The target is a bacterial ASCH domain-containing protein.

Target sequence: MPGRRDRRPPSSPATRPEGPADPRRRRSALFALMFYSPLVADQLRHRRKTVTIRLGDKTGKYRKGMIIPVLVGQRFGPREHIFDAVIDKVEVKPLADLSPREIQHDNSELRHLDEFIEFLRRLYNRDIDEDDVATVIHFSEIRRS

Starting binder sequence: QEDDDSGVLGLNLSPAEARQFSINLFKEAKRLLAKMKDKRLARRYERNIRDMYDYYMSRREYALAGNSLNSYAYILRQYLQ

Backbone model:
């Protein structure tokens, strides 16, 4: 039998932390930033990729201040842990509002919105246009000493 | 139901991945605590974090440990701004 309390202690008197017991959280699941492309893996290993742009509203999964593992590999195969990241910013907006810099930091081979939308159309085999909503996730590597 | 990010997916972690990530998060929390100027507050947080971590990890509640550690890391980072 555990000899410890089941309750999570409060983190500070003036601030309510986000925790797994918060009823507004969708689930207690942990999420990763998972990537399948060898090009994207190379960009991550060289620290050129600092943004990931996801279709839809992903604010239920990813929030500013989260620490999240960055993994590369295959959907049903082995995964490699590249680094752990802190999420610096999460922004939901139409694809039309993406800046060239955000696009380039998501994929250094791309610079313009029309290239990015064509890339997404090929990747997902879906009719995607600039009015579709995306979540822009800015992240940085957490250094280990 | 959650959207499938099939091209650039964020995936839920396996139990082994969640365990390792929570171990890494605990190391990060200790690093942040060591940087706090208010050493009495840091010791109070350290005790709470250690008690919570030991409890969840011993019960193999790795997702709960990780999510709790993420909440503490967010709070601790605010003290270092």
């Amino acid at each position: 039998m555990p000899g410890r309390r089941d309750r999570r202690p409060p983190s500070s008197p003036a601030t309510r932390p986000e925790g797994p017991a918060d009823p507004r959280r969708r689930r207690s699941a942990l999420f990763a930033l998972m990537f399948y492309s060898p090009l994207v893996a190379d960009q991550l290993r060289h620290r050129r990729k600092t943004v990931t742009i996801r279709l839809g509203d992903k604010t239920g999964k990813y929030r500013k201040g989260m620490i999240i593992p960055v993994l590369v590999g295959q959907r049903f195969g082995p995964r490699e842990h590249i680094f752990d990241a802190v999420i610096d910013k999460v922004e939901v907006k139409p694809l039309a509002d993406l800046s060239p810099r955000e696009i380039q930091h998501d994929n250094s081979e791309l610079r313009h919105l029309d290239e990015f939308i064509e890339f997404l159309r090929r990747l997902y085999n879906r009719d995607i246009d600039e009015d579709d909503v995306a979540t822009v996730i800015h992240f940085s590597e957490i250094r280990r000493s | 139901q959650e959207d499938d990010d099939s091209g650039v997916l964020g995936l839920n972690l396996s139990p082994a991945e969640a365990r390792q990530f929570s171990i890494n998060l605990f190391k990060e929390a200790k690093r942040l605590l060591a940087k706090m100027k208010d050493k009495r507050l840091a010791r109070r947080y350290e005790r709470n974090i250690r008690d919570m971590y030991d409890y969840y990890m011993s019960r193999r509640e790795y997702a709960l440990a990780g999510n709790s550690l993420n909440s503490y890391a967010y709070i601790l980072r605010q003290y270092l701004q």

All structures and binding effects described here are inferred by computation, not observed in experiments.

The first mutant changes Gly7 to Val in the binder's N-terminal loop, and one would expect it to bind far more weakly than the starting design. Gly7 only grazes the target's Tyr36, yet with valine there is no reliable model of the complex. The loop may need a backbone conformation open to glycine but difficult for a branched residue.

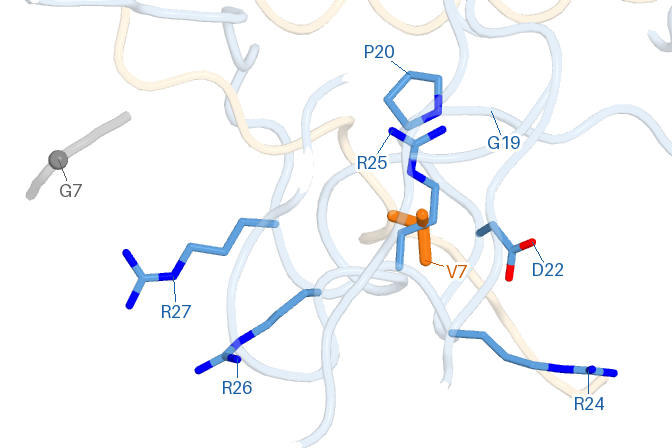
Gly7 to Val, laid onto the earlier pose near the target's Pro20, Asp22 and Arg24 to Arg27, with the old side chain gray, the new one orange and target residues blue. Each close-up shows one of several predicted models, with close polar atoms joined by dashes; some don't hold up in repeat predictions, and the text doesn't count them.

The interface after Leu11 to Tyr in the binder's loop, together with Arg31 to Met in helix 1, is plausibly much less stable. Leu11 lightly brushes the target's Leu30, Phe31, Ala32, Tyr36 and Arg79, and Arg31 brushes its Arg143. The mutant has no dependable bound arrangement, and neither substitution can be blamed alone.

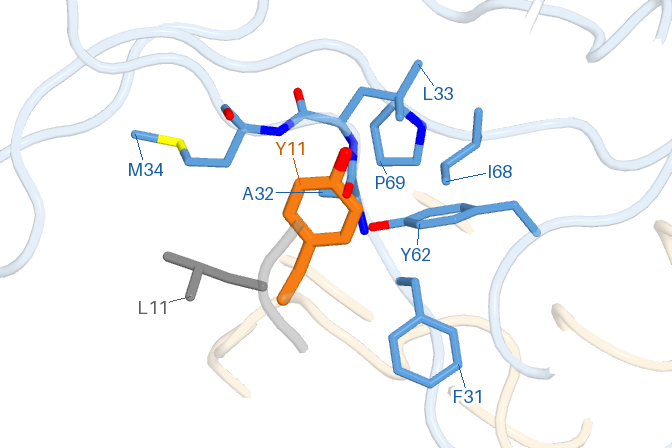
Leu11 to Tyr, laid onto the earlier pose beside the target's Phe31, Ala32, Met34 and Tyr62.

Asn67 to Ser, in helix 3 of the binder, is expected to weaken the complex. Asparagine lies loosely along the target's Arg27 to Leu30, whereas serine packs against Ser28 alone. The binder shifts, and its Asp5 loses a salt bridge to the target's Lys61. Serine may be too short to span this stretch.

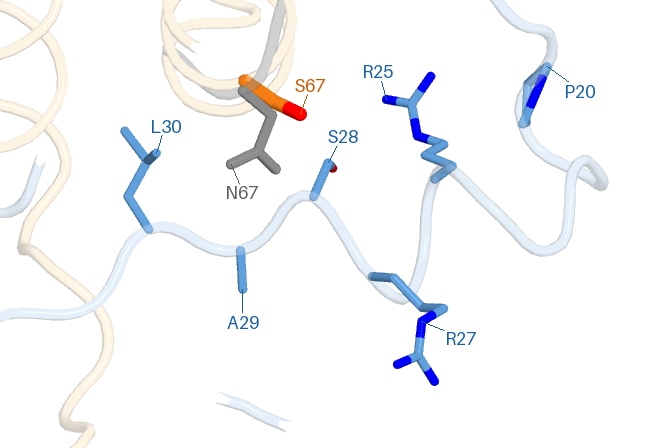
Asn67 to Ser, with the target's Arg27, Ser28, Ala29 and Leu30.

Tyr56 to Phe in the binder's helix 2 produces much looser predicted binding. Tyr56 has no lasting contact with the target, yet removing its hydroxyl leaves the complex without a credible pose. The contacts do not explain this.

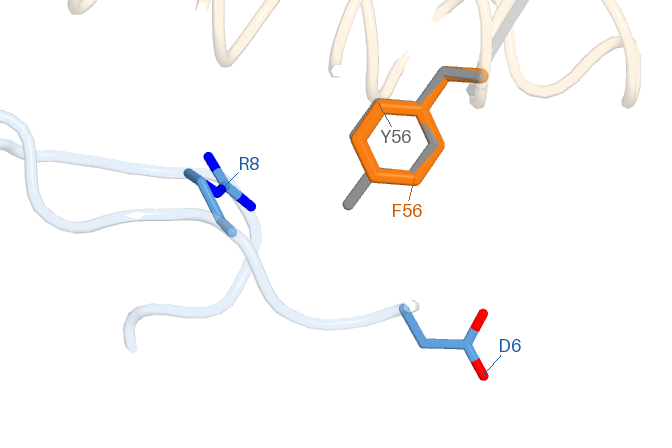
Tyr56 to Phe, laid onto the earlier pose near the target's Asp6 and Arg8.

With Glu17 to Met in the binder's helix 1, the modelled interaction is severely undermined. Glu17 forms a salt bridge with Arg79, on a strand of the target. Methionine has similar reach but no charge, and no convincing complex emerges, which suggests that the ion pair helps hold the binder in place.

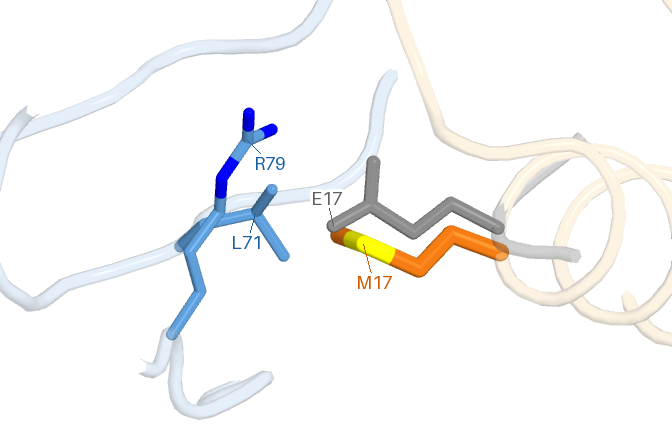
Glu17 to Met, laid onto the earlier pose beside the target's Leu71 and Arg79.

Against the running best, still the starting design, the mutant combining Gln1 to Glu and Glu17 to Gln ranks lower for predicted binding. Gln1 has no steady partner. Glu1 forms a salt bridge with the target's Lys49, packs on Leu123 and makes a backbone hydrogen bond to Tyr124, but also approaches the like-charged Asp106. Gln17 keeps only a faint contact with Arg79. The binder moves, and its Asp5 loses a salt bridge to the target's Arg54. The result fits a need for charge at position 17, although the two substitutions cannot be separated.

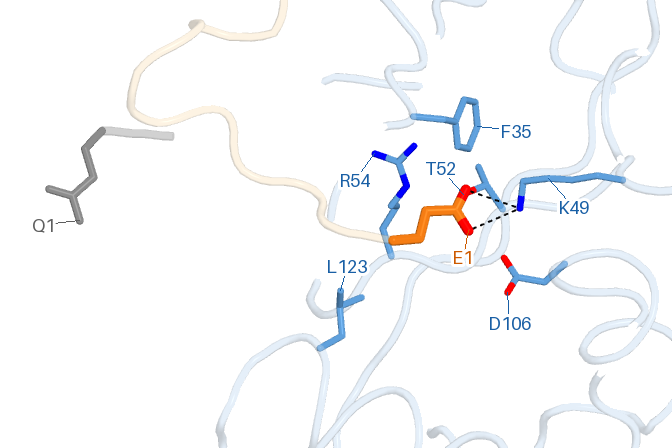
Gln1 to Glu, with the old binder laid onto the new pose near the target's Lys49, Asp106 and Leu123.

One would expect Glu28 to Asp in helix 1, combined with Asn48 to Arg in helix 2, to make the binder hold the target far more weakly. Glu28 skims the target's Ile67 and Ile142, and Asn48 skims its Pro9 and Pro10. Neither nonpolar patch offers an obvious partner for a charge, but with no trustworthy structure of the mutant the cause remains open.

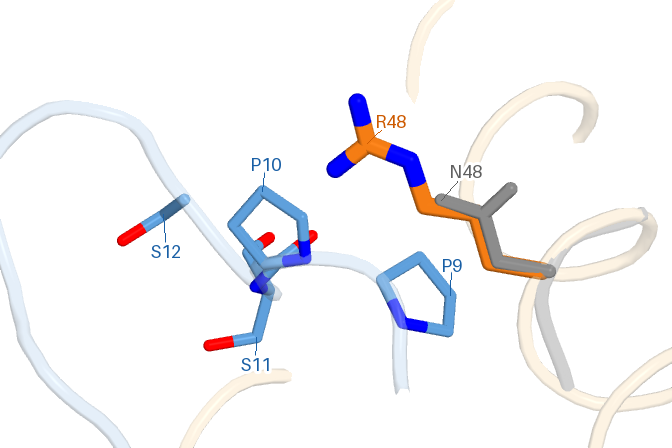
Asn48 to Arg, laid onto the earlier pose beside the target's Pro9, Pro10, Ser11 and Ser12.

The interface after Met52 to Tyr, in the binder's helix 2, is plausibly more stable. Methionine makes no sustained contact, while tyrosine hydrogen-bonds to the backbone of the target's Pro17. The pose adjusts, and the binder's Glu2, Asp5 and Ala63 gain packing on the target's Leu123, Lys58 and Ala29, respectively. A rigid ring tipped with a hydroxyl may suit this proline-rich segment, which offers both nonpolar surface and backbone carbonyls. This mutant becomes the running best.

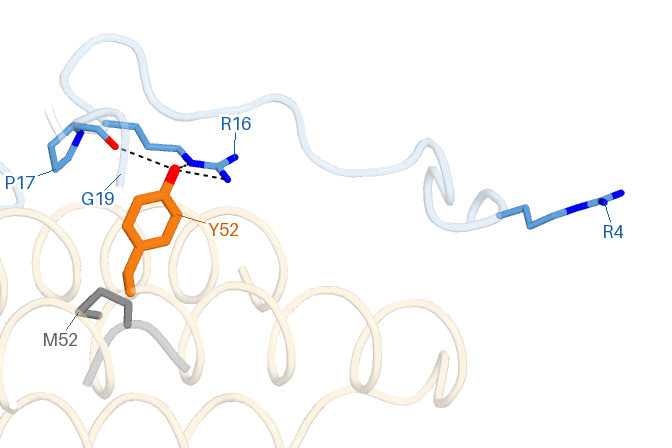
Met52 to Tyr, with the target's Arg4, Arg16, Pro17 and Gly19.

Ala63 to Tyr, in the binder's helix 3, is expected to weaken the complex greatly. Alanine packs on the target's Ser28 and Ala29, and tyrosine extends this to Leu30. However, the binder is displaced, and its Leu64 loses contact with the target's Arg26. The helix probably sits too close to this loop to accommodate a large ring.

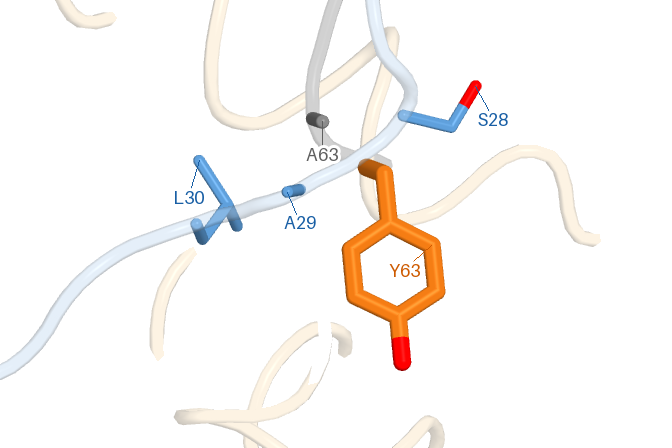
Ala63 to Tyr, with the target's Ser28, Ala29 and Leu30.

Leu11 to Trp in the binder's loop, compared with the running best, produces roughly equivalent predicted binding. Leucine makes glancing contacts with the target's Leu30, Phe31, Ala32 and Lys61, while tryptophan rests on Arg75. Meanwhile the binder's Glu2 and Asp3 lose their packing on the target's Leu123 and Arg54. Gain and loss appear to cancel, and Leu11 stays.

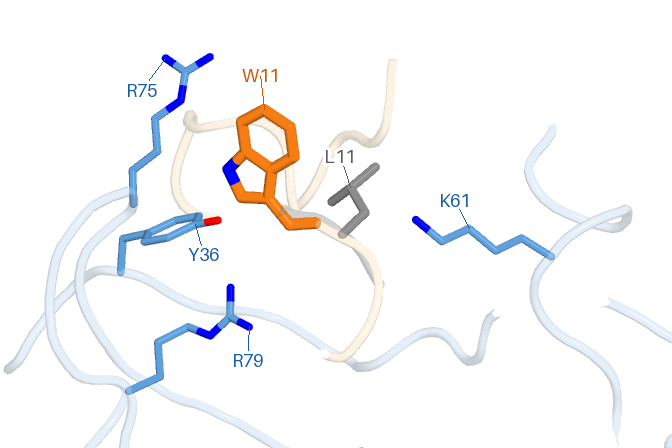
Leu11 to Trp, with the target's Tyr36, Lys61, Arg75 and Arg79.

With Arg59 to Glu in the binder's helix 2, the computed interaction is essentially undisturbed. Arginine has no regular partner, and glutamate only just reaches the target's Arg7, without a salt bridge. The binder's Glu2 also leaves the target's Leu123. Position 59 seems too peripheral for a charge reversal to matter, and the substitution is not kept.

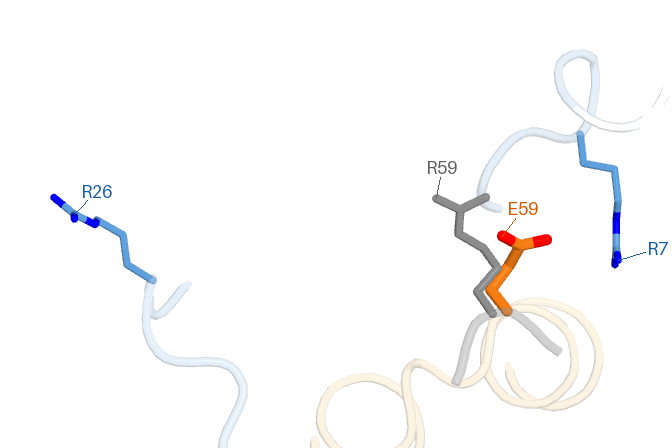
Arg59 to Glu, with the target's Arg7 and Arg26.

Benchmarked against the running best, the Asp3 to Trp mutant ranks lower for predicted binding. In the binder's N-terminal loop, Asp3 packs on the target's Arg54. Tryptophan keeps that contact and adds Ile53, Leu120 and Leu123, while the binder's Glu2 loses its own contact with Leu123. The added hydrophobic packing may fail to repay the removal of a negative charge beside an arginine.

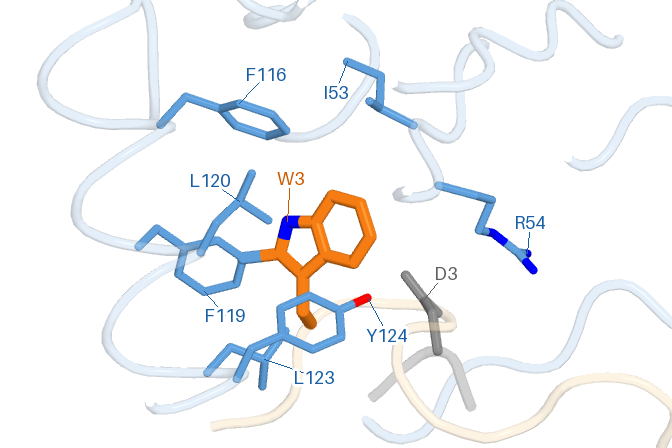
Asp3 to Trp, with the old binder laid onto the new pose among the target's Ile53, Arg54, Leu120 and Leu123.

One would expect the mutant pairing Glu28 to Tyr in helix 1 with Asn67 to His in helix 3 to bind more tightly than the running best. Tyr28 packs on the target's Ile67 and Ile142, which glutamate only skims. His67 turns asparagine's light contacts into packing on the target's Ser28 and Leu30 and a hydrogen bond to the Ser28 backbone. The binder's Arg31 also gains hydrogen bonds to the backbone of the target's Arg143 and Arg144. Both rings seem well matched to their nonpolar neighbours, though the credit belongs to the pair. Both join Tyr52 in the running best.

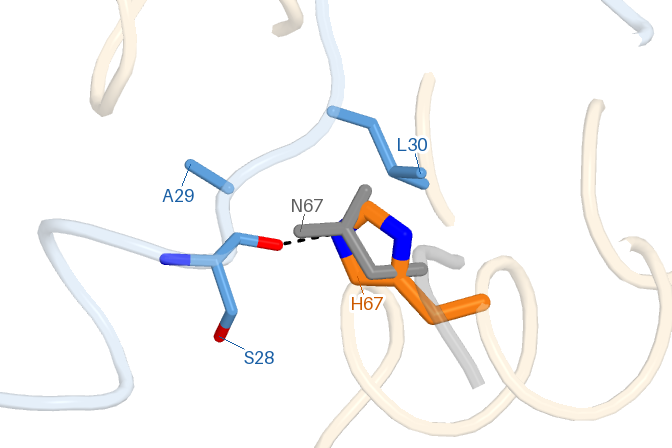
Asn67 to His, with the target's Ser28, Ala29 and Leu30.

The interface after Tyr72 to Trp, in the binder's helix 3, is plausibly about as stable as before. Tyrosine packs on the target's Pro10, whereas tryptophan finds no lasting partner. As the pose shifts, the binder's Gln1 packs on the target's Leu123, and its Glu2 packs on Phe35 and forms a salt bridge with Lys49. These gains may offset the loss, and Tyr72 is retained.

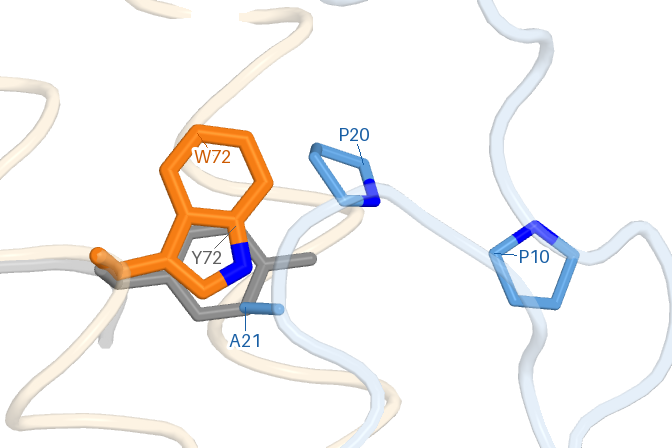
Tyr72 to Trp, with the target's Pro10, Pro20 and Ala21.

Phe21 to Tyr, in the binder's helix 1, is expected to weaken the complex sharply. Phenylalanine packs against the target's Leu30, Ile67, Ile68, Pro69 and Asp84. Tyrosine hydrogen-bonds to the Ile67 backbone but gives up the packing on Ile68 and Asp84. The site appears to fit the plain ring closely, so satisfying a hydroxyl may pull the ring out of position.

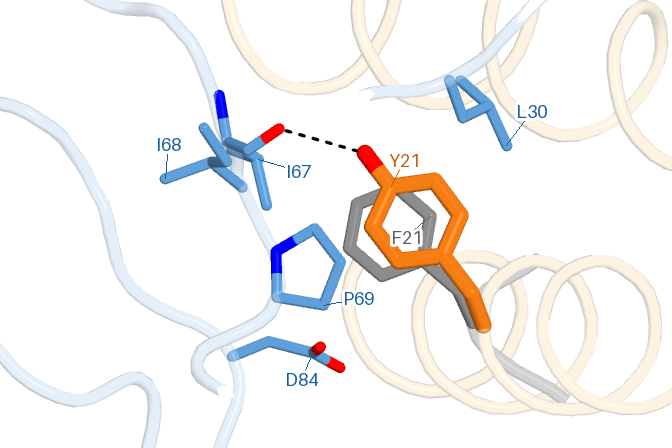
Phe21 to Tyr, with the target's Leu30, Ile67, Ile68, Pro69 and Asp84.

Leu11 to Asp in the binder's loop produces tighter predicted binding than the running best. By this stage leucine has no steady contact. Aspartate forms a salt bridge with the target's Lys61, packs on Phe31 and Met34, and makes a backbone-to-backbone hydrogen bond with Ala32. Since tryptophan brings no net gain here, a short acidic side chain seems to secure the loop better than hydrophobic bulk does. Asp11 is carried forward.

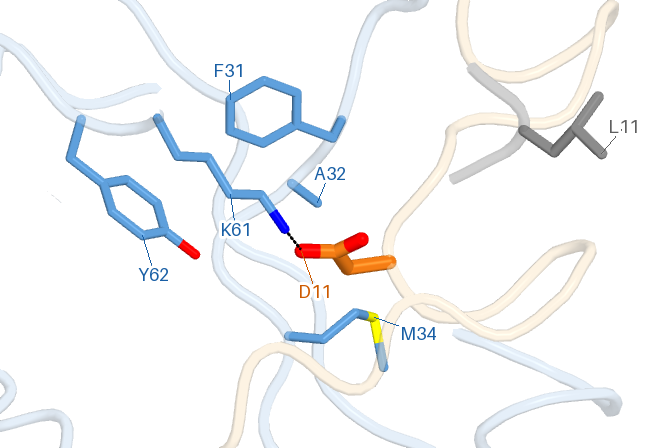
Leu11 to Asp, with the old binder laid onto the new pose beside the target's Phe31, Ala32, Met34 and Lys61.

With Phe21 to Met in the binder, the modelled interaction is undermined. Methionine keeps phenylalanine's contacts with the target's Ile67, Ile68, Pro69 and Asp84 but misses Leu30, as the binder's Ala63 now does too. New packing of the binder's Val8 and Leu64 on the target's Arg75 and Arg27 does not compensate. Taken with the tyrosine mutant, this suggests a site that needs both the breadth of a ring and a nonpolar tip.

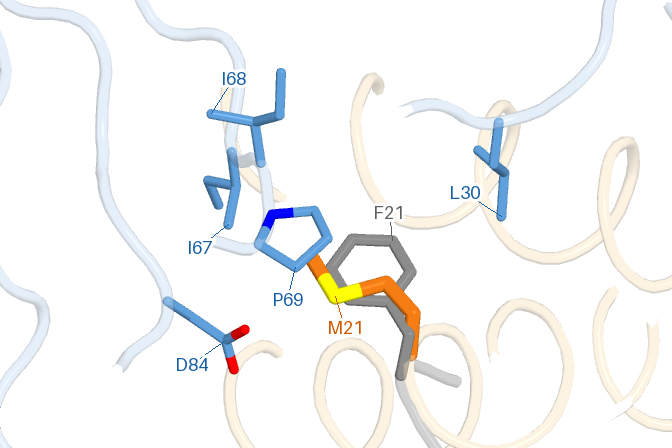
Phe21 to Met, with the target's Leu30, Ile67, Ile68, Pro69 and Asp84.

Set against the running best, the Tyr62 to Phe mutant ranks about equally for predicted binding. Either ring, on the binder's helix 3, makes only marginal contact with the target's Leu30. The binder's Arg77 gains a hydrogen bond to the backbone of the target's Gly65, while its Tyr52 loses packing on Pro13. The hydroxyl at position 62 seems dispensable, but removing it brings no advantage, so Tyr62 stays.

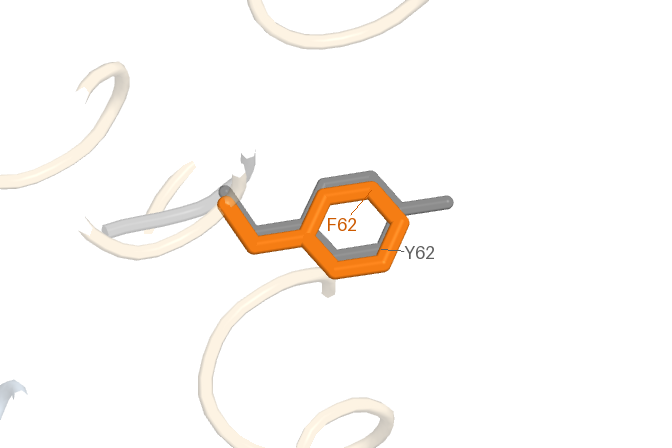
Tyr62 to Phe, with no target residue close enough to be drawn.

The best design overall carries Leu11 to Asp, Glu28 to Tyr, Met52 to Tyr and Asn67 to His. Its interface is modelled with confidence, and it is predicted to bind far better than the starting design.

Final binder sequence: QEDDDSGVLGDNLSPAEARQFSINLFKYAKRLLAKMKDKRLARRYERNIRDYYDYYMSRREYALAGHSLNSYAYILRQYLQ

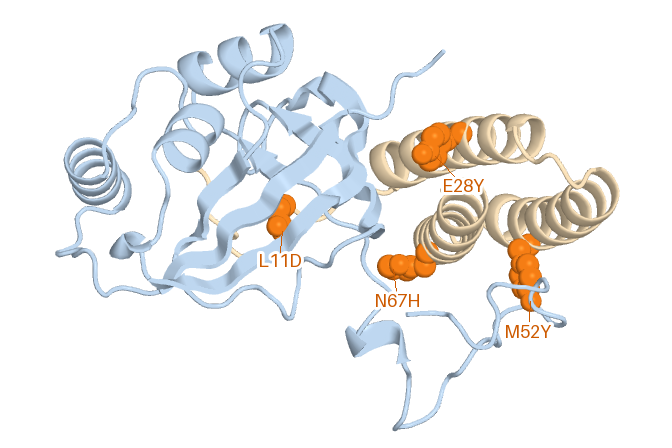
The whole final complex, with the target pale blue, the binder pale orange and the side chains that differ from the start as orange spheres.

The predictions favor a binder that covers the target's nonpolar surface around Leu30, Ile67 and Pro69. Phenylalanine at binder position 21 is central, supported by Leu13 and Leu25 and by Asn70, which hydrogen-bonds to the target's Ile67 backbone. Tyr28 and His67, favored as a pair, extend the packing to the target's Ile142 and around its Leu30, while position 63 does better as a small residue.

Around this core, the models favor acidic side chains facing particular basic ones: the binder's Glu17 opposite the target's Arg79, and Asp11 opposite Lys61. They also favor tyrosine at position 52 against the target's proline-rich N-terminal segment, where in the final complex it packs on Pro13 and hydrogen-bonds to the Ser12 backbone.

The predictions argue against removing the charge at binder position 17, replacing Phe21 with tyrosine or methionine, shortening position 67 to serine, and putting large rings at positions 3 or 63, even though those rings add contacts. They also favor keeping Gly7 and Tyr56, which matter in the models despite having little or no contact with the target.